User: What surface does this nanobody cover on its target, a UPF0033 domain-containing protein from the Terrabacteria group?

Target: MTEVLDCIGLNCPLPVVKTAQAIKKLPPGSMLELLATDPGVEPDMNAWSRRTGNELVGITKDGDVFHVLIRKAG

Starting binder: DVQLVESGGGLVQPGGSLRLSCAASGFTESIPFMGWFRQAPGKEREFIGAINLIYGVPYYAVSEKGRFTISRDNSKNTLYLQMNSLRPEDTAVYYCAAIVNRDTINREKYYDYWGQGTLVTVSS

Computed backbone of the complex, before any changes:
């Protein structure tokens, strides 16, 4: 089951920080869906993915909410 | 003394609609997230959806999208579940729940407070 992390209304860098904290607790290969409204989340999550090796599977937007799908490396 | 109290359950015919309410009381600090779960006889408790009470933005489990709507009142202390196009498989005890310490909103184990449940029966 993909865990859903709600960061709606939070500004940079909080969505990245909370994502990093949440994904540490997951087994390798696990999926995490991040919900965010700050448009800075897209470049921040791209940079974070490159830096950490966790896979950024995709980003979609539904209304004003970004849905960022991540897979834990390993 | 935190309490979550569901109401609005009952018997409804297939194709019908029902609105559930959940009143939250006894909190000493604001509740950031509330959600709806259900448990049909013999099944595990199933996540329906949740709402960020501060911003009023709902999130739905994929399987329930389109038939159910989650909302809140202006005071941010009452949660609603509007259920449309009800089917016999929607028969279940519906639970309201709240998280105060985490931001992960779709896992039963992270919900700190639970209501007693309200029974919804969908039968002709």
């Amino acid at each position: 089951m993909t865990e859903v992390l709600d960061c709606i209304g939070l500004n940079c860098p909080l969505p990245v920080v909370k994502t990093a904290q949440a994904i540490k607790k997951l087994p390798p290969g696990s999926m995490l869906e991040l919900l965010a409204t700050d448009p800075g989340v897209e470049p921040d999550m791209n940079a974070w993915s490159r830096r950490t090796g966790n896979e950024l599977v995709g980003i979609t937007k539904d209304g004003d909410v970004f849905h960022v799908l991540i897979r834990k490396a390993g | 003394d935190v309490q979550l109290v569901e109401s609005g359950g009952g018997l409804v015919q297939p194709g019908g609609s029902l609105r559930l309410s959940c009143a939250a009381s006894g909190f000493t600090e604001s509740i950031p997230f509330m959600g709806w779960f259900r448990q049909a006889p013999g099944k595990e408790r199933e996540f329906i959806g949740a709402i960020n009470l501060i911003y009023g933005v709902p999130y739905y489990a994929v399987s329930e999208k389109g038939r159910f709507t989650i909302s809140r009142d202006n005071s941010k202390n009452t949660l609603y579940l509007q259920m449309n196009s009800l089917r016999p498989e929607d028969t279940a005890v519906y639970y309201c729940a709240a998280i105060v310490n985490r931001d992960t909103i779709n896992r039963e184990k992270y919900y700190d407070y639970w209501g007693q449940g309200t029974l919804v029966t969908v039968s002709s």

Advisor: It covers the target's strand from E3 to D6, the flanking loops, and nearby K18, E33 and L35. All structures and binding outcomes here are computed, not measured. Numbering runs sequentially along each chain, without an antibody scheme.

User: Binder N106, in CDR3, hydrogen-bonds to the backbone of target T2 and V4. How does N106G affect the favourability of binding?

Advisor: It falls sharply in the prediction, and no reliable pose emerges. Glycine probably removes a side-chain anchor.

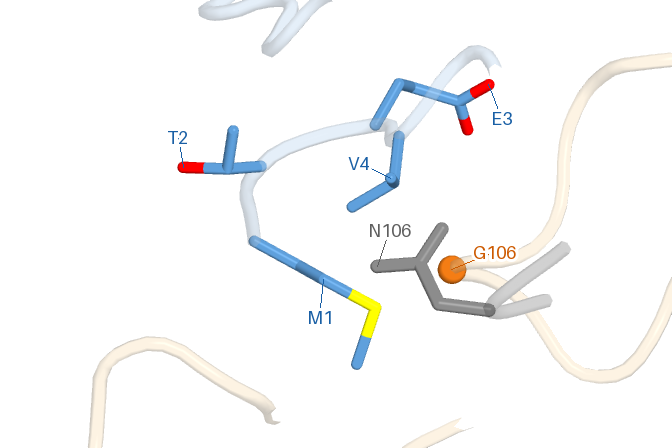
N106G beside target M1 to V4, with the old side chain gray, the new orange and the target blue. Dashes in these pictures mark polar contacts in a single prediction; only those that persist from model to model count as bonds in the text.

User: Binder T104 rests against target E3. With T104I, is the complex more or less stable?

Advisor: More stable, as modelled, making this the current lead. Isoleucine also reaches target V4 and L5, probably burying more nonpolar surface.

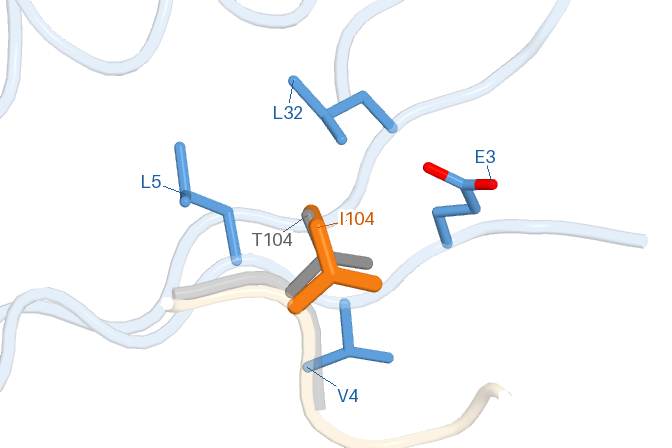
T104I with target E3, V4, L5 and L32.

User: In CDR2, N52 grazes target D6 and I8. Is N52F a gain or a loss?

Advisor: A large predicted loss. The ring meets target D6, I8 and L35, but may crowd the aspartate without offering a polar partner.

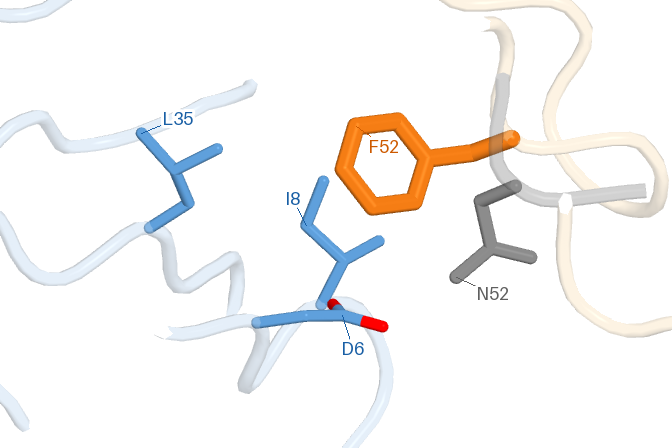
N52F with target D6, I8 and L35.

User: In CDR1, F33 lies against target D6. If the current lead acquires F33L, which way does binding move?

Advisor: Upward, by prediction, so it is kept. Leucine retains the contact and binder R102 now reaches D6 too, perhaps given room by the smaller side chain.

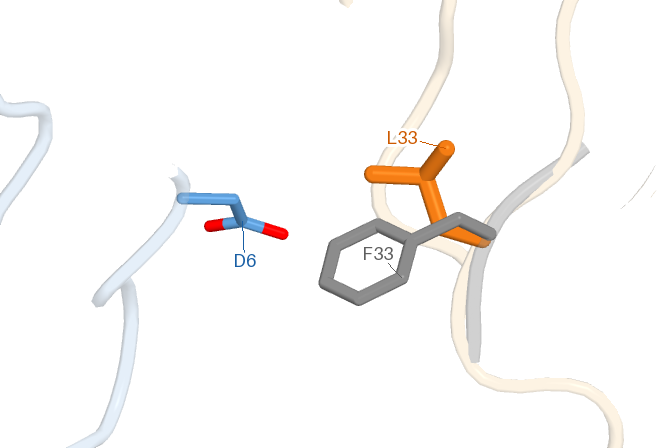
F33L with target D6.

User: Binder P32 has no lasting target contact. What does P32S do to binding?

Advisor: Predicted binding improves, and serine is carried forward. It makes no steady contact either, and binder L33 eases off target D6, so contacts don't explain the gain.

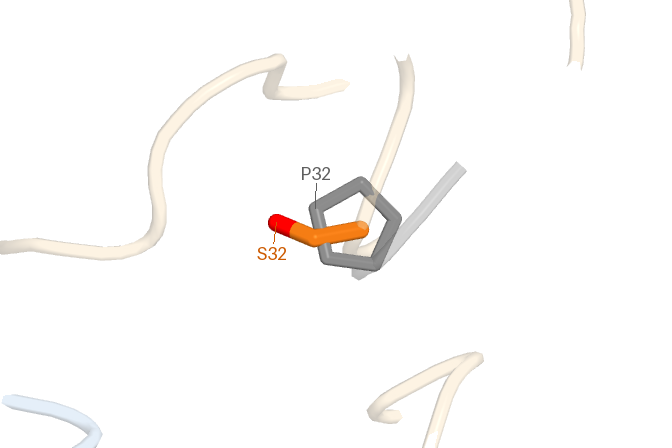
P32S, with no target residue close enough to draw.

User: Binder L33 now only brushes target D6. Does L33Y make the complex more or less stable?

Advisor: Less stable, as computed. Tyrosine presses against D6 while binder R102 loses its packing there, suggesting the two compete.

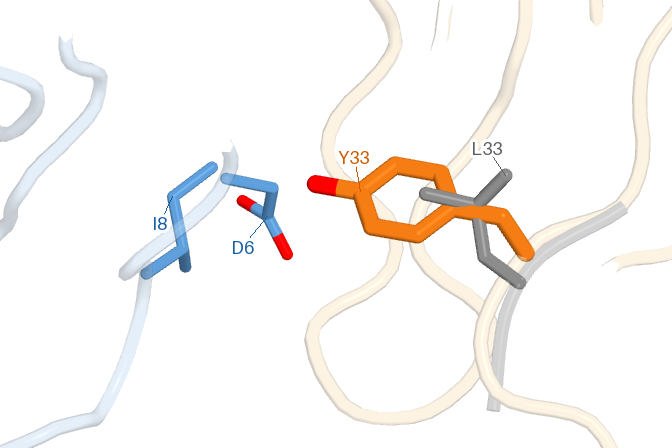
L33Y with target D6 and I8.

User: Binder R102 and R107 form salt bridges with target D6 and E3 respectively, and binder D103 pairs with D6 backbone to backbone. Is combining R102H, D103F and R107L a gain or a loss?

Advisor: A predicted loss, with a shifted pose. F103 keeps the backbone bond and meets target K18, and L107 still touches E3. Both salt bridges vanish, a plausible cost, though no substitution is isolated.

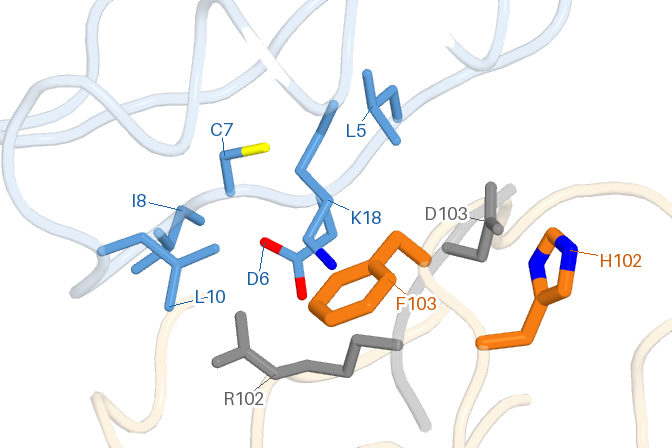
D103F and R102H with target residues including D6, I8 and K18.

User: Binder Y55 covers target I8 and G9, and binder I104 touches target E3 and L5. Where does binding move with Y55L, D103V and I104Y?

Advisor: Far downward, in the prediction. L55 keeps only I8, and Y104 additionally reaches target A22, L26 and L32, but V103 loses the backbone bond to D6. Disturbed strand pairing may outweigh the added contacts.

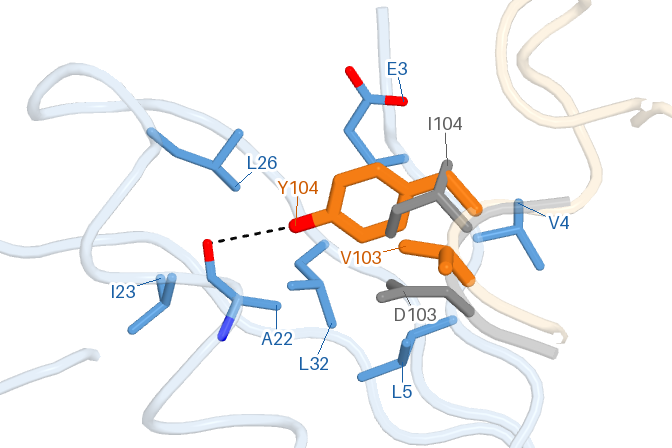
I104Y and D103V with target residues including E3, L5, A22 and L26.

User: Binder I105 nestles against target V4 and pairs with its backbone. How does I105H affect binding?

Advisor: Predicted binding drops steeply, leaving no dependable pose. A polar ring probably fits this nonpolar spot poorly.

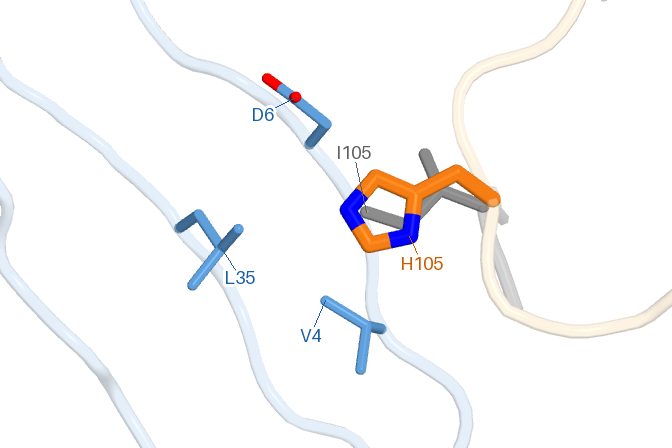
I105H with target V4, D6 and L35.

User: With Y55R replacing the ring over target I8 and G9, is the complex more or less stable?

Advisor: About equally stable, as modelled, so the current lead stays. Arginine keeps only the I8 contact, suggesting that touching G9 adds little.

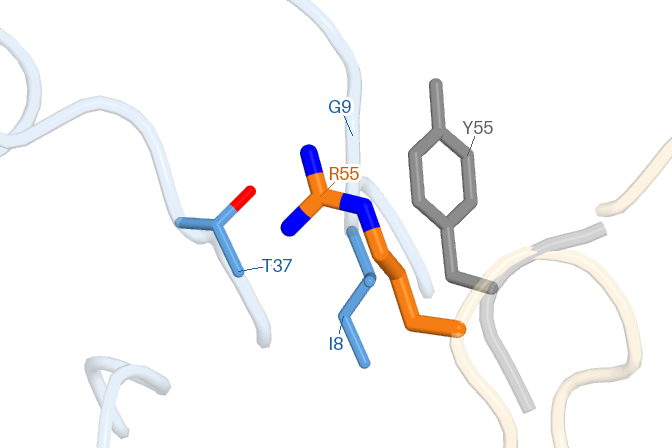
Y55R with target I8, G9 and T37.

User: In CDR1, E29 makes no steady target contact. Is E29S a gain or a loss?

Advisor: A predicted wash, and it isn't kept. Serine also stays clear of the target. Binder Y55 picks up target T37 while binder V57 releases target I8, possibly an even trade.

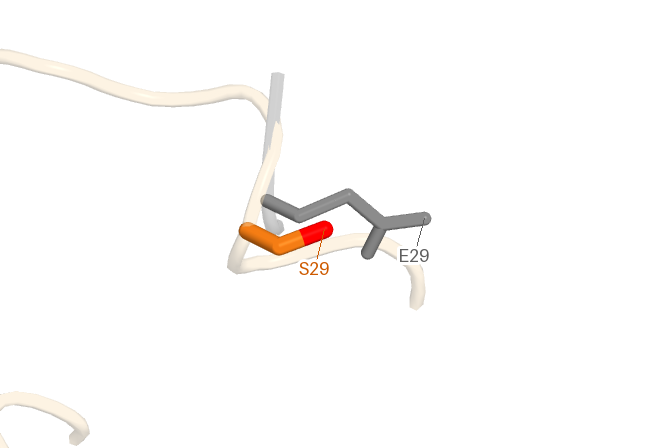
E29S, with no target residue near enough to show.

User: Binder N52 and D103 now both hydrogen-bond to target D6. Binder Y59 bonds to target E33 and lies across V4, L35 and H67. Which way do N52R, Y59W and D103S move binding?

Advisor: Steeply downward, by prediction. S103 keeps the backbone bond, and R52 forms a salt bridge with D6 as binder R102 loses its own. W59 gives up E33 and H67. These losses may all contribute.

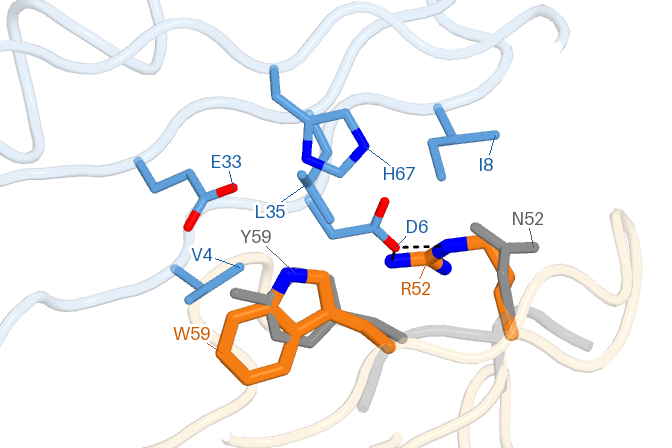
Y59W and N52R with target residues including D6, E33, L35 and H67.

User: Binder S32 has no steady contact, L33 skims target D6, and R102 holds both D6 and the backbone of target I8. How do S32K, L33Y and R102S affect binding?

Advisor: Predicted binding rises, and this candidate becomes the current lead. Y33 hydrogen-bonds to D6, binder D103 gains a salt bridge with target K18, and neither K32 nor S102 makes steady contact. Since L33Y alone scores as a loss, removing the arginine may free D6 for tyrosine, though the credit belongs to the set.

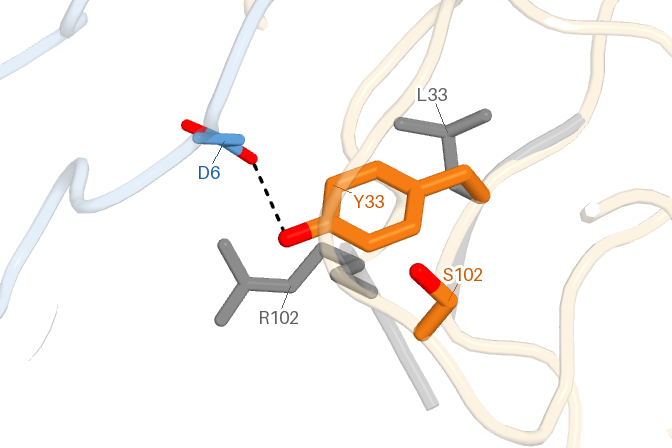
R102S and L33Y with target D6, the old binder laid onto the new pose.

User: Binder I105 still sits against target V4. Is the complex more or less stable with I105M?

Advisor: Less stable, as computed. The backbone bond survives, but methionine leans on target D6 instead, and binder Y59 loses target H67. Compact, branched isoleucine seems to fit V4 better.

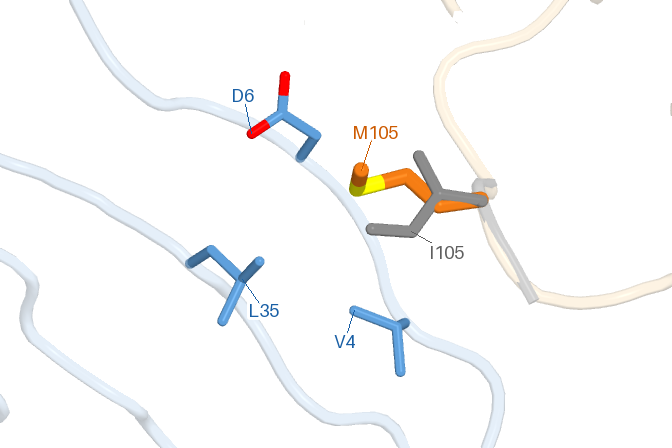
I105M with target V4, D6 and L35.

User: Binder Y59 bonds to target E33, D103 to target D6 and K18, and N106 to target T2 and V4. Are Y59A, D103H and N106T together a gain or a loss?

Advisor: A heavy predicted loss, without a trustworthy pose. Several polar anchors probably go at once, so none can be singled out.

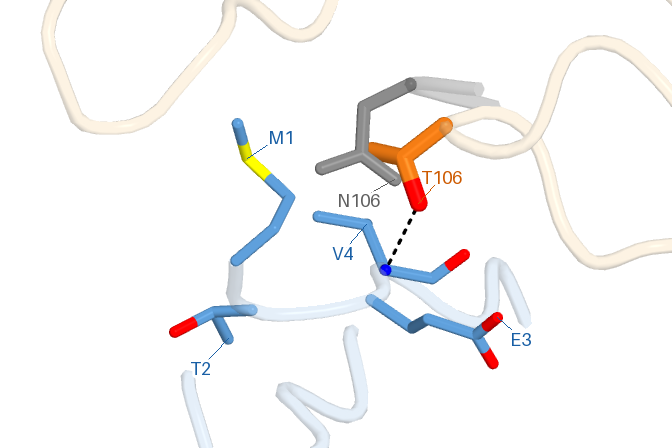
N106T with target M1 to V4.

User: If N52L replaces the amide bonded to target D6, which way does binding move?

Advisor: Downward, in the model. Leucine touches target D6 and I8 without that hydrogen bond, while binder V57 and Y59 lose target I8 and H67 respectively. As with phenylalanine, nonpolar contact seems a poor replacement.

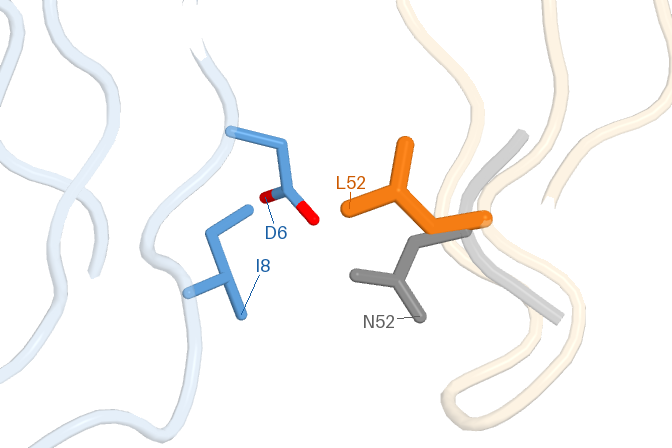
N52L with target D6 and I8.

User: N52F, D103T and N106D alter two partners of target D6 and the amide holding target T2 and V4. How is binding affected?

Advisor: It is predicted to fall greatly, and the pose is uncertain. N52F is already costly alone, and aspartate at 106 cannot donate hydrogen bonds as asparagine does, which may add to the damage.

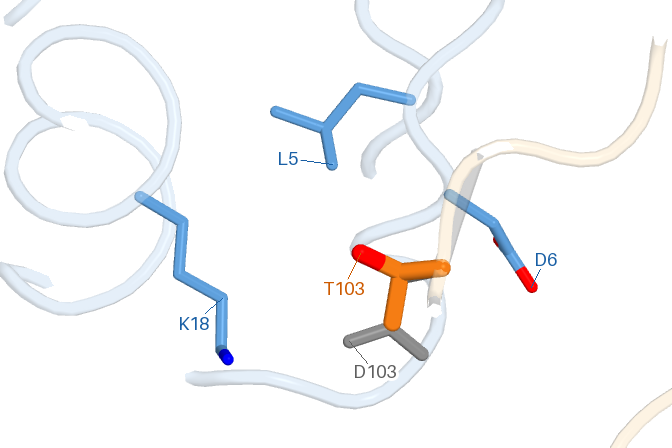
D103T with target L5, D6 and K18, the variant laid onto the earlier design's pose.

User: Y55N puts a short side chain where tyrosine covers target I8 and G9. Is the complex more or less stable?

Advisor: About equally stable, by prediction, so tyrosine stays. N55 hardly reaches I8, and binder Y59 loses target E33 and H67. New contacts from binder I105 to target D6 and binder Y110 to target E3 may compensate.

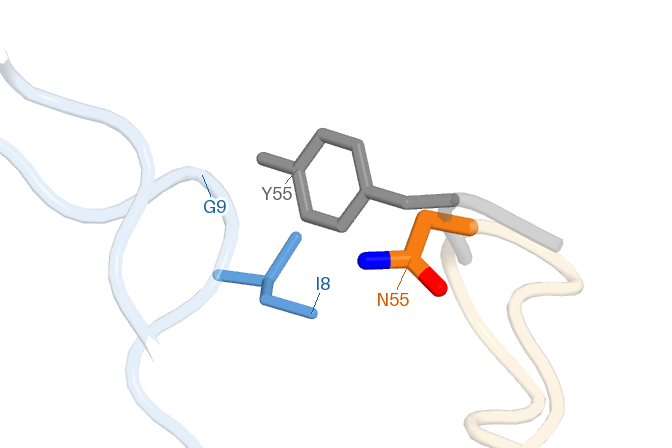
Y55N with target I8 and G9.

User: Binder Y55 covers that same loop, N106 holds the target's backbone, and R107 touches target M1 and pairs with E3. Is a candidate with Y55T, N106W and R107Y a gain or a loss?

Advisor: A large predicted loss, with no convincing pose. Position 55 tolerates other substitutions, so the CDR3 changes are the likelier cause.

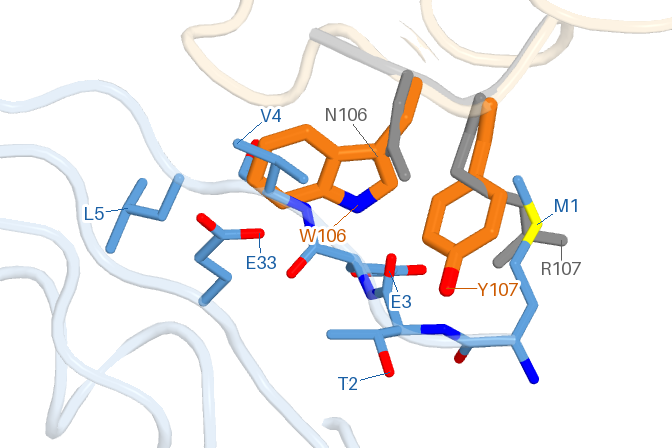
N106W and R107Y with target M1 to L5 and E33, the variant laid onto the earlier design's pose.

User: Which candidate ranks highest overall?

Advisor: The one carrying P32K, F33Y, R102S and T104I relative to the start. Its predicted binding is far better, and its interface is confidently modelled.

Its sequence: DVQLVESGGGLVQPGGSLRLSCAASGFTESIKYMGWFRQAPGKEREFIGAINLIYGVPYYAVSEKGRFTISRDNSKNTLYLQMNSLRPEDTAVYYCAAIVNSDIINREKYYDYWGQGTLVTVSS

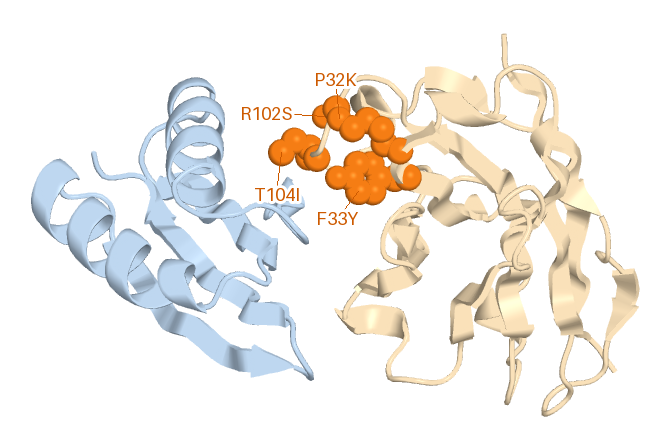
The whole final complex, target pale blue and binder pale orange, with side chains that differ from the start as orange spheres.

User: What does this target want from a binder?

Advisor: The predictions favour a CDR3 that pairs with the target's strand, through backbone bonds from binder D103 to target D6 and binder I105 to target V4. Branched nonpolar side chains suit 104 and 105, and asparagine at 106 holds the target's backbone. Binder D103 and R107 supply opposite charges for target K18 and E3.

Around target D6, they favour hydrogen-bonding partners: a small amide at binder 52, and tyrosine at 33 when accompanied by K32 and S102. Binder Y59 offers a ring for target V4, L35 and H67 and a hydroxyl for E33, while binder positions 29 and 55 appear tolerant.

They argue against nonpolar bulk at 52, an aromatic ring at 33 alongside R102, replacing I105 or N106, and adding contacts at the expense of strand pairing.